# Reshaping a minibinder for an LpdD-like protein

The surface this binder covers is an exposed β-strand near the target's N-terminus, together with the neighbouring C-terminal helix. The target is an LpdD-like chaperone-like domain-containing protein from Methanocella. The binder, 63 residues long, pairs its first strand with the target's strand and rests its helix against the target's helix.

Target sequence: MNSQIVLEKSAGRLTVRLSATRIGPDLLVVISGGAAHIGAVGAGNTCSGLASSSVITMPGHRDDRIAKDAAELLAKKFDCNCVVVVGVHYDDITPQEIKDVMIMSNSLISEMEEALRTAE

Starting binder: QLDNEEFKIRFMKEDGGKLKYTRAIITKDDKGEIKVKIEKDGKKPTFKAKTKKEARKIAFSFL

Here is the predicted structure of the unmutated complex.
Amino acid sequence: MNSQIVLEKSAGRLTVRLSATRIGPDLLVVISGGAAHIGAVGAGNTCSGLASSSVITMPGHRDDRIAKDAAELLAKKFDCNCVVVVGVHYDDITPQEIKDVMIMSNSLISEMEEALRTAE
Amino acid sequence: QLDNEEFKIRFMKEDGGKLKYTRAIITKDDKGEIKVKIEKDGKKPTFKAKTKKEARKIAFSFL
Repeated sequence: MNSQIVLEKSAGRLTVRLSATRIGPDLLVVISGGAAHIGAVGAGNTCSGLASSSVITMPGHRDDRIAKDAAELLAKKFDCNCVVVVGVHYDDITPQEIKDVMIMSNSLISEMEEALRTAE
Repeated sequence: QLDNEEFKIRFMKEDGGKLKYTRAIITKDDKGEIKVKIEKDGKKPTFKAKTKKEARKIAFSFL
């Protein structure tokens, strides 16, 4: 029983998609793009009102920072358990495009929070 | 390229045993005009916005 929101931003050849699904009070968030895959999984919780997080990473990706940071932030903001899966892959990605993906991903996370608070 | 050219939103929720969907698309054209296209309950209204933030607020108000 749940709601789901899907947000997608595109700029140039880059497309980043965020889905957020409620699992009871908790959140499952997936951030993907390009040749999407599972690059990292972050888990966050608010034990005793304090947020903490952990991350499982696949080799060679910046996805772990997004996953860990987002899971911790969202767990605190929504006072729930939160899992964030990140898998964004583009061949021959440039340093600027990596920065753009990070910006798009962080914006989507913020916009997802805004959307859920409005819709729920 | 820092900003997106298109922002798509889809919201689904279960209400009274039925799945309800809202879709929205925010676009910015070559002249910088920002439009919000909504699809909800068989209706497809369109709005203009001056900023991406205003466009997002309009779209989210339909969720």

All the structures are computer models, and every binding outcome is predicted from them rather than measured. Each mutant carries one or more swaps in the binder and is compared with the baseline, the best design so far.

## Mutant 1

Arginine 10 makes a backbone hydrogen bond with target Val6, lies against it, and sits near the like-charged target Arg17. Does arginine 10 to lysine make a weaker or stronger partner?

Apparently neither, by prediction, so the baseline stays. Lys10 keeps the backbone bond but leaves both Val6's side chain and Arg17. Lost packing and eased repulsion may cancel.

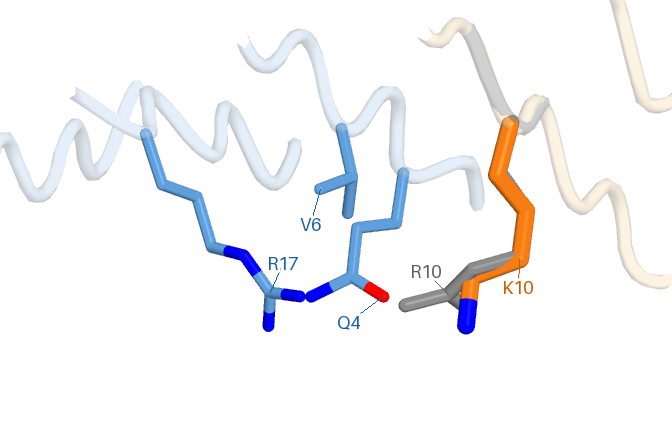
Arginine 10 to lysine, with the old side chain gray, the new one orange, and target Gln4, Val6 and Arg17 blue. Only one of the repeated predictions is pictured each time, with dashes for its possible hydrogen bonds; some don't hold up in repeat predictions, and the text doesn't count them.

## Mutant 2

The swaps are lysine 8 to arginine, arginine 10 to glutamate and glycine 16 to asparagine. Lys8 and Arg10 pair with the backbone of target Glu8 and Val6; Gly16, in a loop, has no lasting contact. Is this a weaker binder?

Yes, it is predicted to be weaker, and is dropped. The backbone bonds survive, but position 10 loses its Val6 packing, and the binder's helix loses some contact with target Glu111, Glu114 and Thr118. No single swap can be blamed.

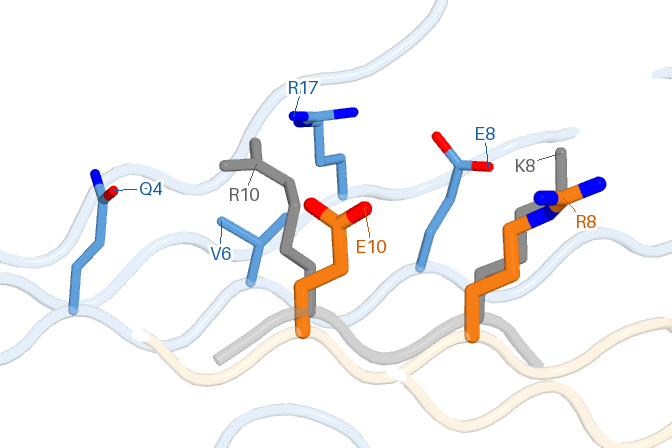
Arginine 10 to glutamate and lysine 8 to arginine, near target Val6, Glu8 and Arg17.

## Mutant 3

Arginine 56, on the binder's helix, lies against target Glu111 and Glu114 and forms salt bridges with both. Which way does binding move with arginine 56 to leucine?

Sharply downward, in the prediction, and the baseline stands. The model finds no reliable placement for the binder. Leucine cannot pair with carboxylates, so the swap probably removes an electrostatic anchor.

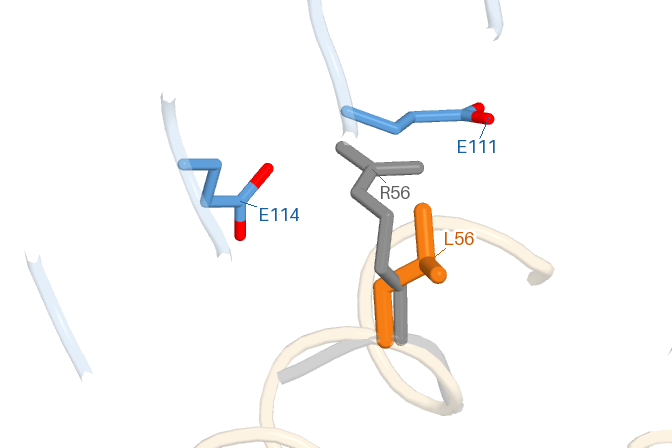
Arginine 56 to leucine, overlaid on the earlier design's pose, beside target Glu111 and Glu114.

## Mutant 4

This mutant combines phenylalanine 7 to threonine, lysine 20 to threonine and lysine 53 to glutamate. Phe7 rests on target Leu7, Lys9 and Glu111; the binder's lysines, on its second strand and helix, make no steady contact. Do the swaps strengthen or weaken the complex?

They are predicted to do neither, and are not kept. Thr7 hydrogen-bonds to target Lys9, and binder Leu2 reaches target Asp100 and Met104, while binder Arg56 loses packing with target Glu114. The gains may offset the missing ring.

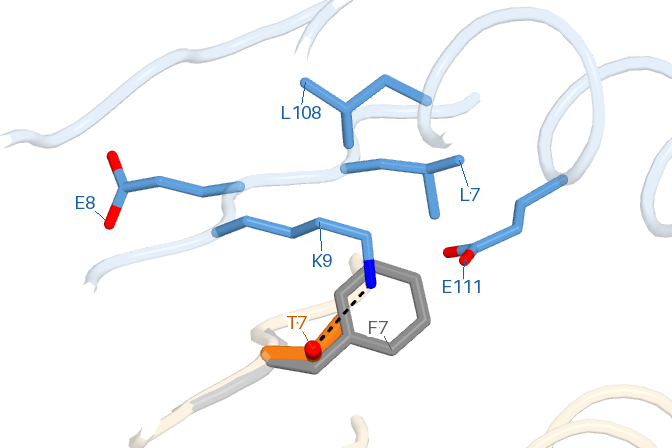
Phenylalanine 7 to threonine, among target Leu7, Lys9 and Glu111.

## Mutant 5

Phenylalanine 11, on the pairing strand, contacts target Ser3, Ile5 and Ala119, while serine 61, on the helix, grazes target Thr118. What happens to binding with phenylalanine 11 to lysine and serine 61 to alanine?

It is expected to fall steeply, so both are discarded. No dependable complex emerges. A charge beside the nonpolar Ile5 and Ala119 may be costly, though the swaps are not tested separately.

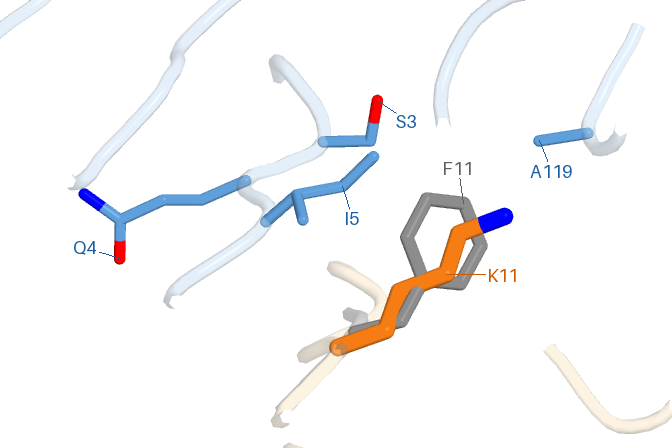
Phenylalanine 11 to lysine, near target Ser3, Ile5 and Ala119.

## Mutant 6

Binder Phe7 covers target Leu7, Lys9 and Glu111, and binder Ile9 also leans on Leu7. Is phenylalanine 7 to aspartate, with isoleucine 9 to valine, favourable?

No, it is predicted to be strongly unfavourable, and the baseline holds. Asp7 gains a salt bridge to Lys9 and Val9 still meets Leu7, but the binder sheds packing against target Glu111, Glu114 and Ala115. A carboxylate near Glu111 may cost more than the bridge returns.

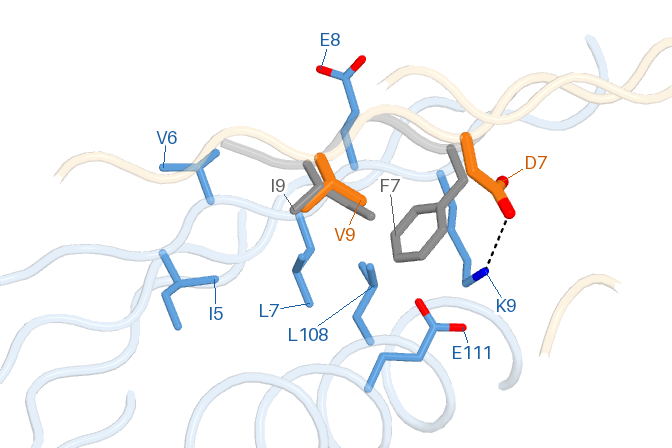
Phenylalanine 7 to aspartate and isoleucine 9 to valine, with target Leu7, Lys9 and Glu111.

## Mutant 7

The swaps are phenylalanine 11 to leucine and phenylalanine 60 to tyrosine. Phe11 touches target Ser3, Ile5 and Ala119; Phe60, on the binder's helix, spans target Glu111, Glu114, Ala115 and Thr118. Is this a weaker or stronger partner?

Much weaker, the model suggests, and it is set aside. Tyr60 hydrogen-bonds to Glu111 but stops packing against it and Thr118, and Leu11 loses Ser3. Target Ala119 gains a hydrogen bond from binder Lys13 but loses binder Leu63. The polar gains seem not to repay the lost packing.

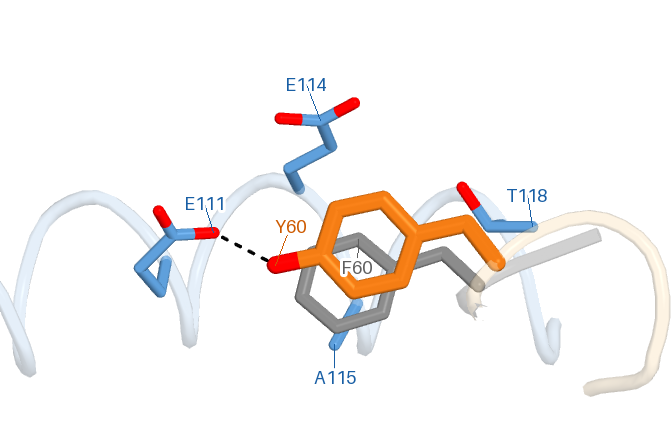
Phenylalanine 60 to tyrosine, against target Glu111, Glu114, Ala115 and Thr118.

## Mutant 8

Glutamate 5, in a binder loop, brushes target Ser10 and Ala11, while binder methionine 12 pairs with the backbone of target Gln4. Do glutamate 5 to serine and methionine 12 to leucine make a weaker binder?

Not weaker, just about equivalent in the prediction, so the baseline remains. Leu12 keeps the pairing, Ser5 adds a backbone bond to Ser10, and binder Leu2 meets target Asp100 and Met104. Binder Leu63 leaves target Ala115 and Ala119, perhaps evening the balance.

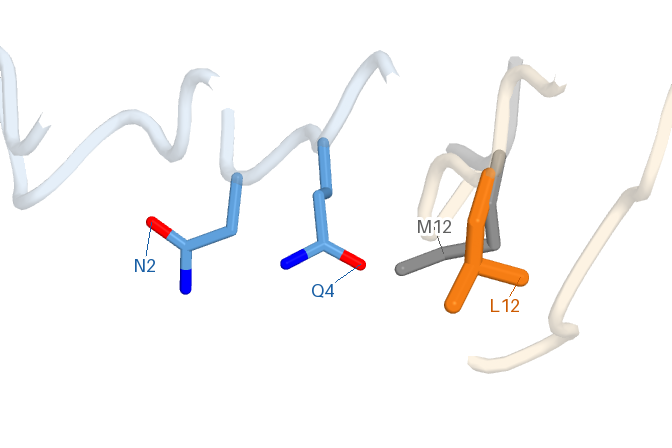
Methionine 12 to leucine, near target Asn2 and Gln4.

## Mutant 9

Lysine 13, late in the binder's first strand, rests against target Ser3. Which direction does binding take with lysine 13 to serine?

Steeply downward, as computed, and the swap is rejected. The binder no longer has a convincing position. That modest contact hardly explains so large an effect, though lysine's reach or charge may matter.

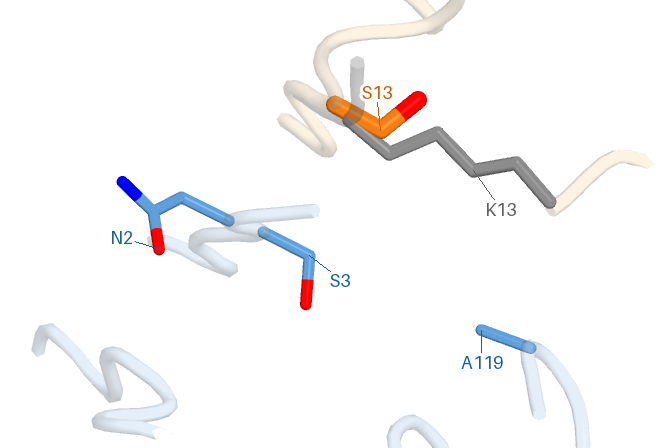
Lysine 13 to serine, near target Asn2, Ser3 and Ala119.

## Mutant 10

The ring of binder Phe11 sits against target Ser3, Ile5 and Ala119. Does phenylalanine 11 to alanine strengthen or weaken the complex?

It strengthens the modelled complex, and this mutant becomes the baseline. Ala11 touches target Asn2, binder Met12 gains backbone hydrogen bonding to Ser3, and binder Leu2 meets target Met104, although binder Leu63 leaves target Ala115 and Ala119. Removing the ring plausibly lets the strands pair further along.

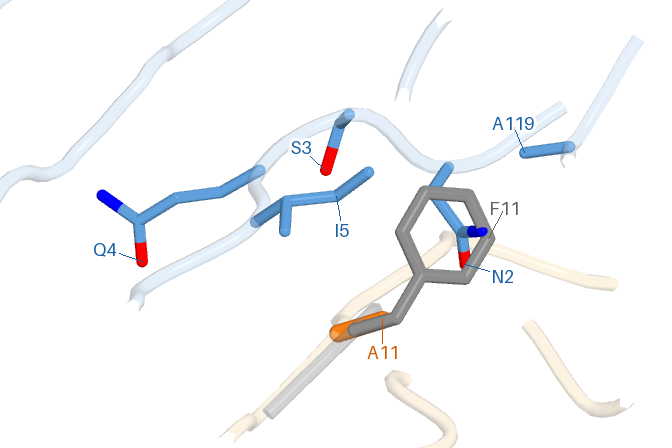
Phenylalanine 11 to alanine, with target Asn2, Ser3, Ile5 and Ala119.

## Mutant 11

Binder Lys8 holds target Glu8 through the backbone. What happens to binding with lysine 8 to arginine?

It is expected to stay put, and the baseline is unchanged. Arg8 keeps that bond, and binder Glu5 adds one to the backbone of target Ser10. The two long, positive side chains seem interchangeable here.

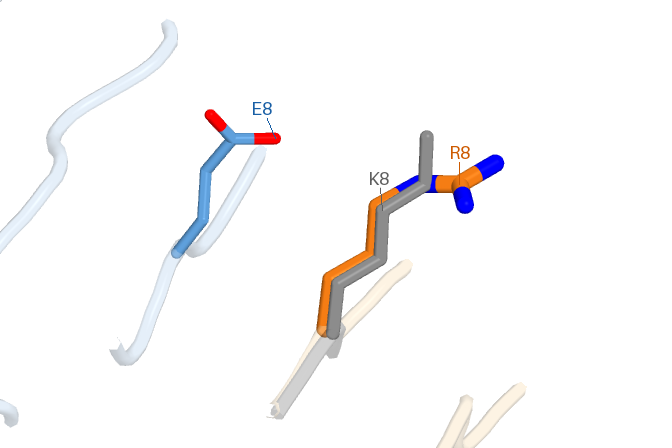
Lysine 8 to arginine, opposite target Glu8.

## Mutant 12

The swaps are glutamate 6 to valine, phenylalanine 7 to threonine and lysine 8 to arginine. Glu6 skims target Glu8, Lys9 and Ser10; Phe7 contacts target Leu7, Glu8, Lys9 and Glu111; Lys8 pairs with Glu8. Is the combination favourable?

Yes, it is predicted to be favourable, and becomes the baseline. Val6 makes a backbone bond with Ser10, Thr7 hydrogen-bonds to Lys9, and Arg8 adds a salt bridge to Glu8. Valine and threonine are β-branched and may steady the strand. Thr7 and Arg8 each appear in earlier neutral mutants, so the gain may need Val6 or the combination.

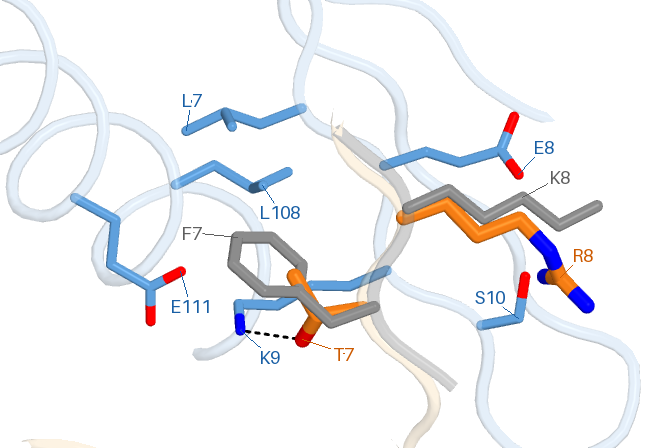
Phenylalanine 7 to threonine and lysine 8 to arginine, with target Glu8, Lys9 and Glu111.

## Mutant 13

Glutamine 1, at the binder's tip, only just reaches target Ile103, and aspartate 41, in a binder loop, has no stable contact. Do glutamine 1 to serine and aspartate 41 to asparagine make a weaker or stronger partner?

Stronger, according to the model, and both are carried forward. Ser1 lightly touches target Ala11 and Asp100, while binder Leu2 trades target Ala11 for Ile103. A smaller neighbour may help Leu2 settle, but removing a negative charge could also contribute.

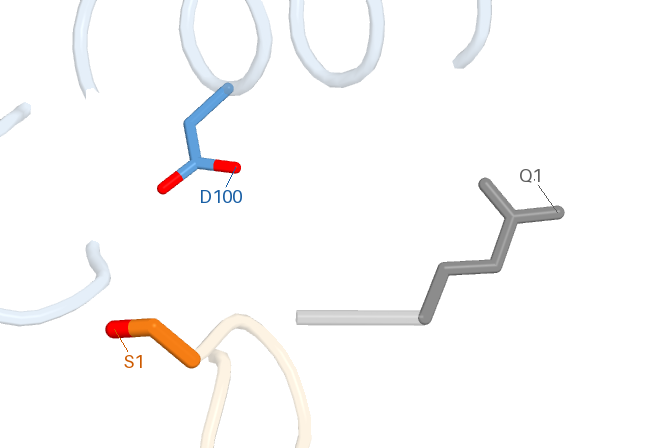
Glutamine 1 to serine near target Asp100, with the old binder overlaid on the new pose.

## Mutant 14

Binder Val6 pairs with target Ser10, and binder Ala11 now only grazes target Asn2, Gln4 and Ile5. Do valine 6 to tyrosine and alanine 11 to leucine make a weaker binder?

Yes, far weaker by prediction, and neither is kept. Tyr6 retains the backbone bond. Leu11 presses on Ile5, which binder Leu63 gives up, and binder Glu5 loses packing with target Lys9. Leucine may compete with Leu63, though tyrosine could share the blame.

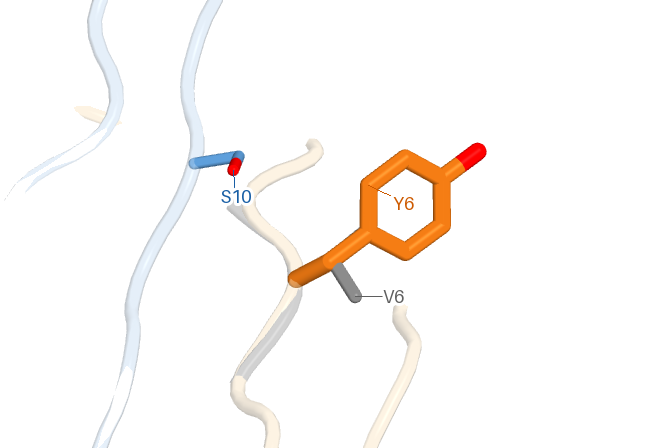
Valine 6 to tyrosine, beside target Ser10.

## Mutant 15

This mutant changes serine 1 to methionine, threonine 7 to leucine and arginine 10 to threonine. Ser1 skims target Ala11 and Asp100, Thr7 hydrogen-bonds to target Lys9, and Arg10 lies against target Val6. Which way does binding move?

Downward, the model predicts, so the baseline stays. Met1 finds no steady partner, the new leucine merely touches Lys9, and Thr10 keeps only its backbone bond. Binder Leu2 leaves target Asp100, Ile103 and Met104. These losses probably outweigh binder Arg56's renewed packing with target Glu114.

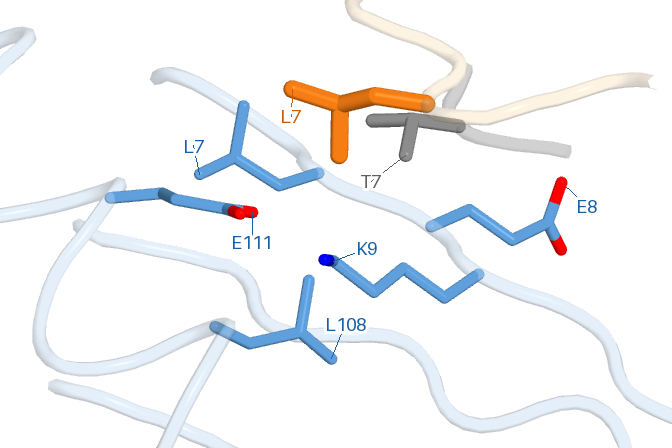
Threonine 7 to leucine, among target Leu7, Lys9 and Glu111.

## Mutant 16

The swaps are leucine 2 to lysine, isoleucine 9 to threonine and arginine 10 to asparagine. Leu2 nestles against target Asp100, Ile103 and Met104, Ile9 against target Leu7, and Arg10 against target Val6. Do they strengthen or weaken the complex?

They greatly weaken the predicted complex and are discarded. The binder cannot be placed with confidence. Making both Leu2 and Ile9 polar likely removes hydrophobic support, but each swap's share is unknown.

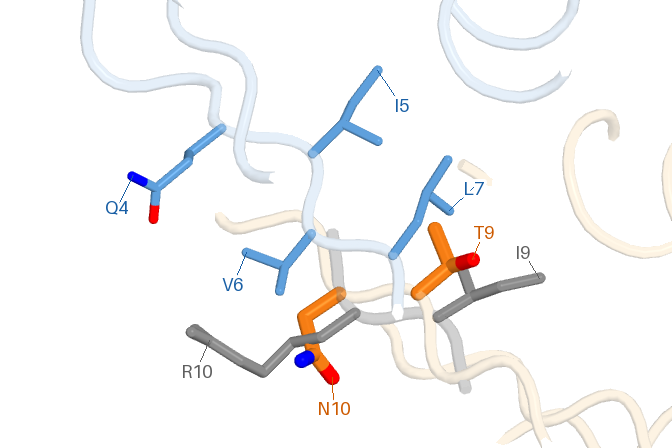
Arginine 10 to asparagine and isoleucine 9 to threonine, along target Ile5, Val6 and Leu7.

## Mutant 17

Binder Ala11 brushes target Asn2, Gln4 and Ile5, while binder Phe60 covers target Leu7, Glu111, Glu114, Ala115 and Thr118. What happens with alanine 11 to serine and phenylalanine 60 to tyrosine?

Binding is expected to fall, and the baseline stands. Ser11 keeps the same light contacts. Tyr60 hydrogen-bonds to Glu114 and the Glu111 backbone but loses packing with Leu7 and Glu111, and binder Leu63 leaves Ile5. As in mutant 7, the hydroxyl may shift the ring, though neither mutant isolates it.

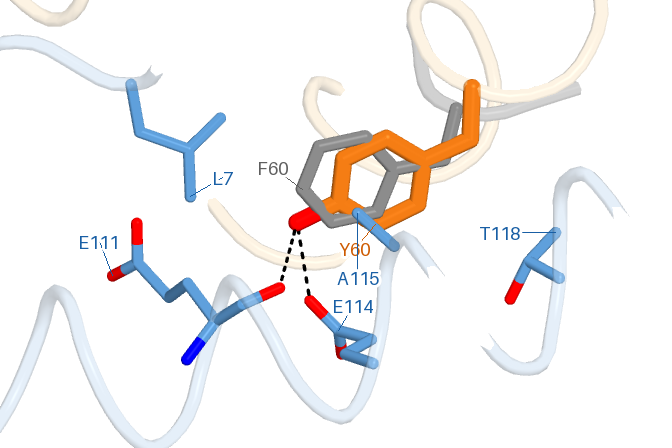
Phenylalanine 60 to tyrosine, with target Leu7, Glu111, Glu114, Ala115 and Thr118.

## What this target wants from a binder

The best design is mutant 13, predicted to bind far better than the start, with a confidently modelled interface. It carries Ser1, Val6, Thr7, Arg8, Ala11 and Asn41.

Final binder: SLDNEVTRIRAMKEDGGKLKYTRAIITKDDKGEIKVKIEKNGKKPTFKAKTKKEARKIAFSFL

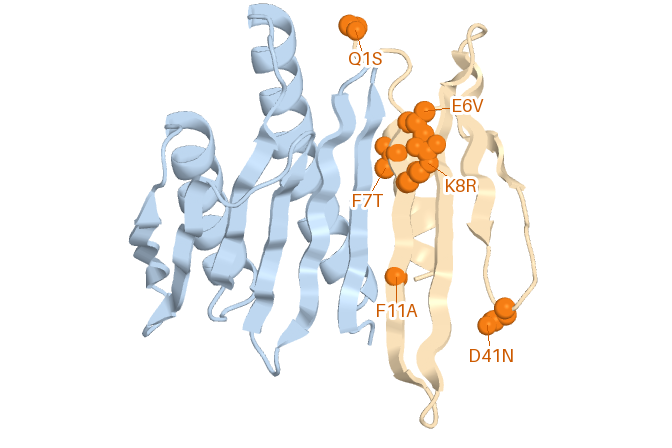
The final complex, with the target pale blue, the binder pale orange, and side chains that differ from the start as orange spheres.

The predictions favour a binder strand whose positions 6, 8, 10 and 12 pair with the target's backbone from Ser10 to Ser3. Val6, Thr7 and Arg8 work well together, the last two engaging target Lys9 and Glu8. Position 10 accepts arginine or lysine, and alanine is the best residue tried at 11.

Around that strand, they favour hydrophobic side chains: Leu2 against target Ile103 and Met104, Ile9 against target Leu7, and Phe60 across the target's helix. Positive Arg56 suits target Glu111 and Glu114.

The clearest predicted losses to avoid are leucine at binder position 56 and serine at 13. Aspartate at 7, leucine or lysine at 11, tyrosine at 60 and polar residues at 2 and 9 also look unfavourable, though each is seen only alongside other swaps.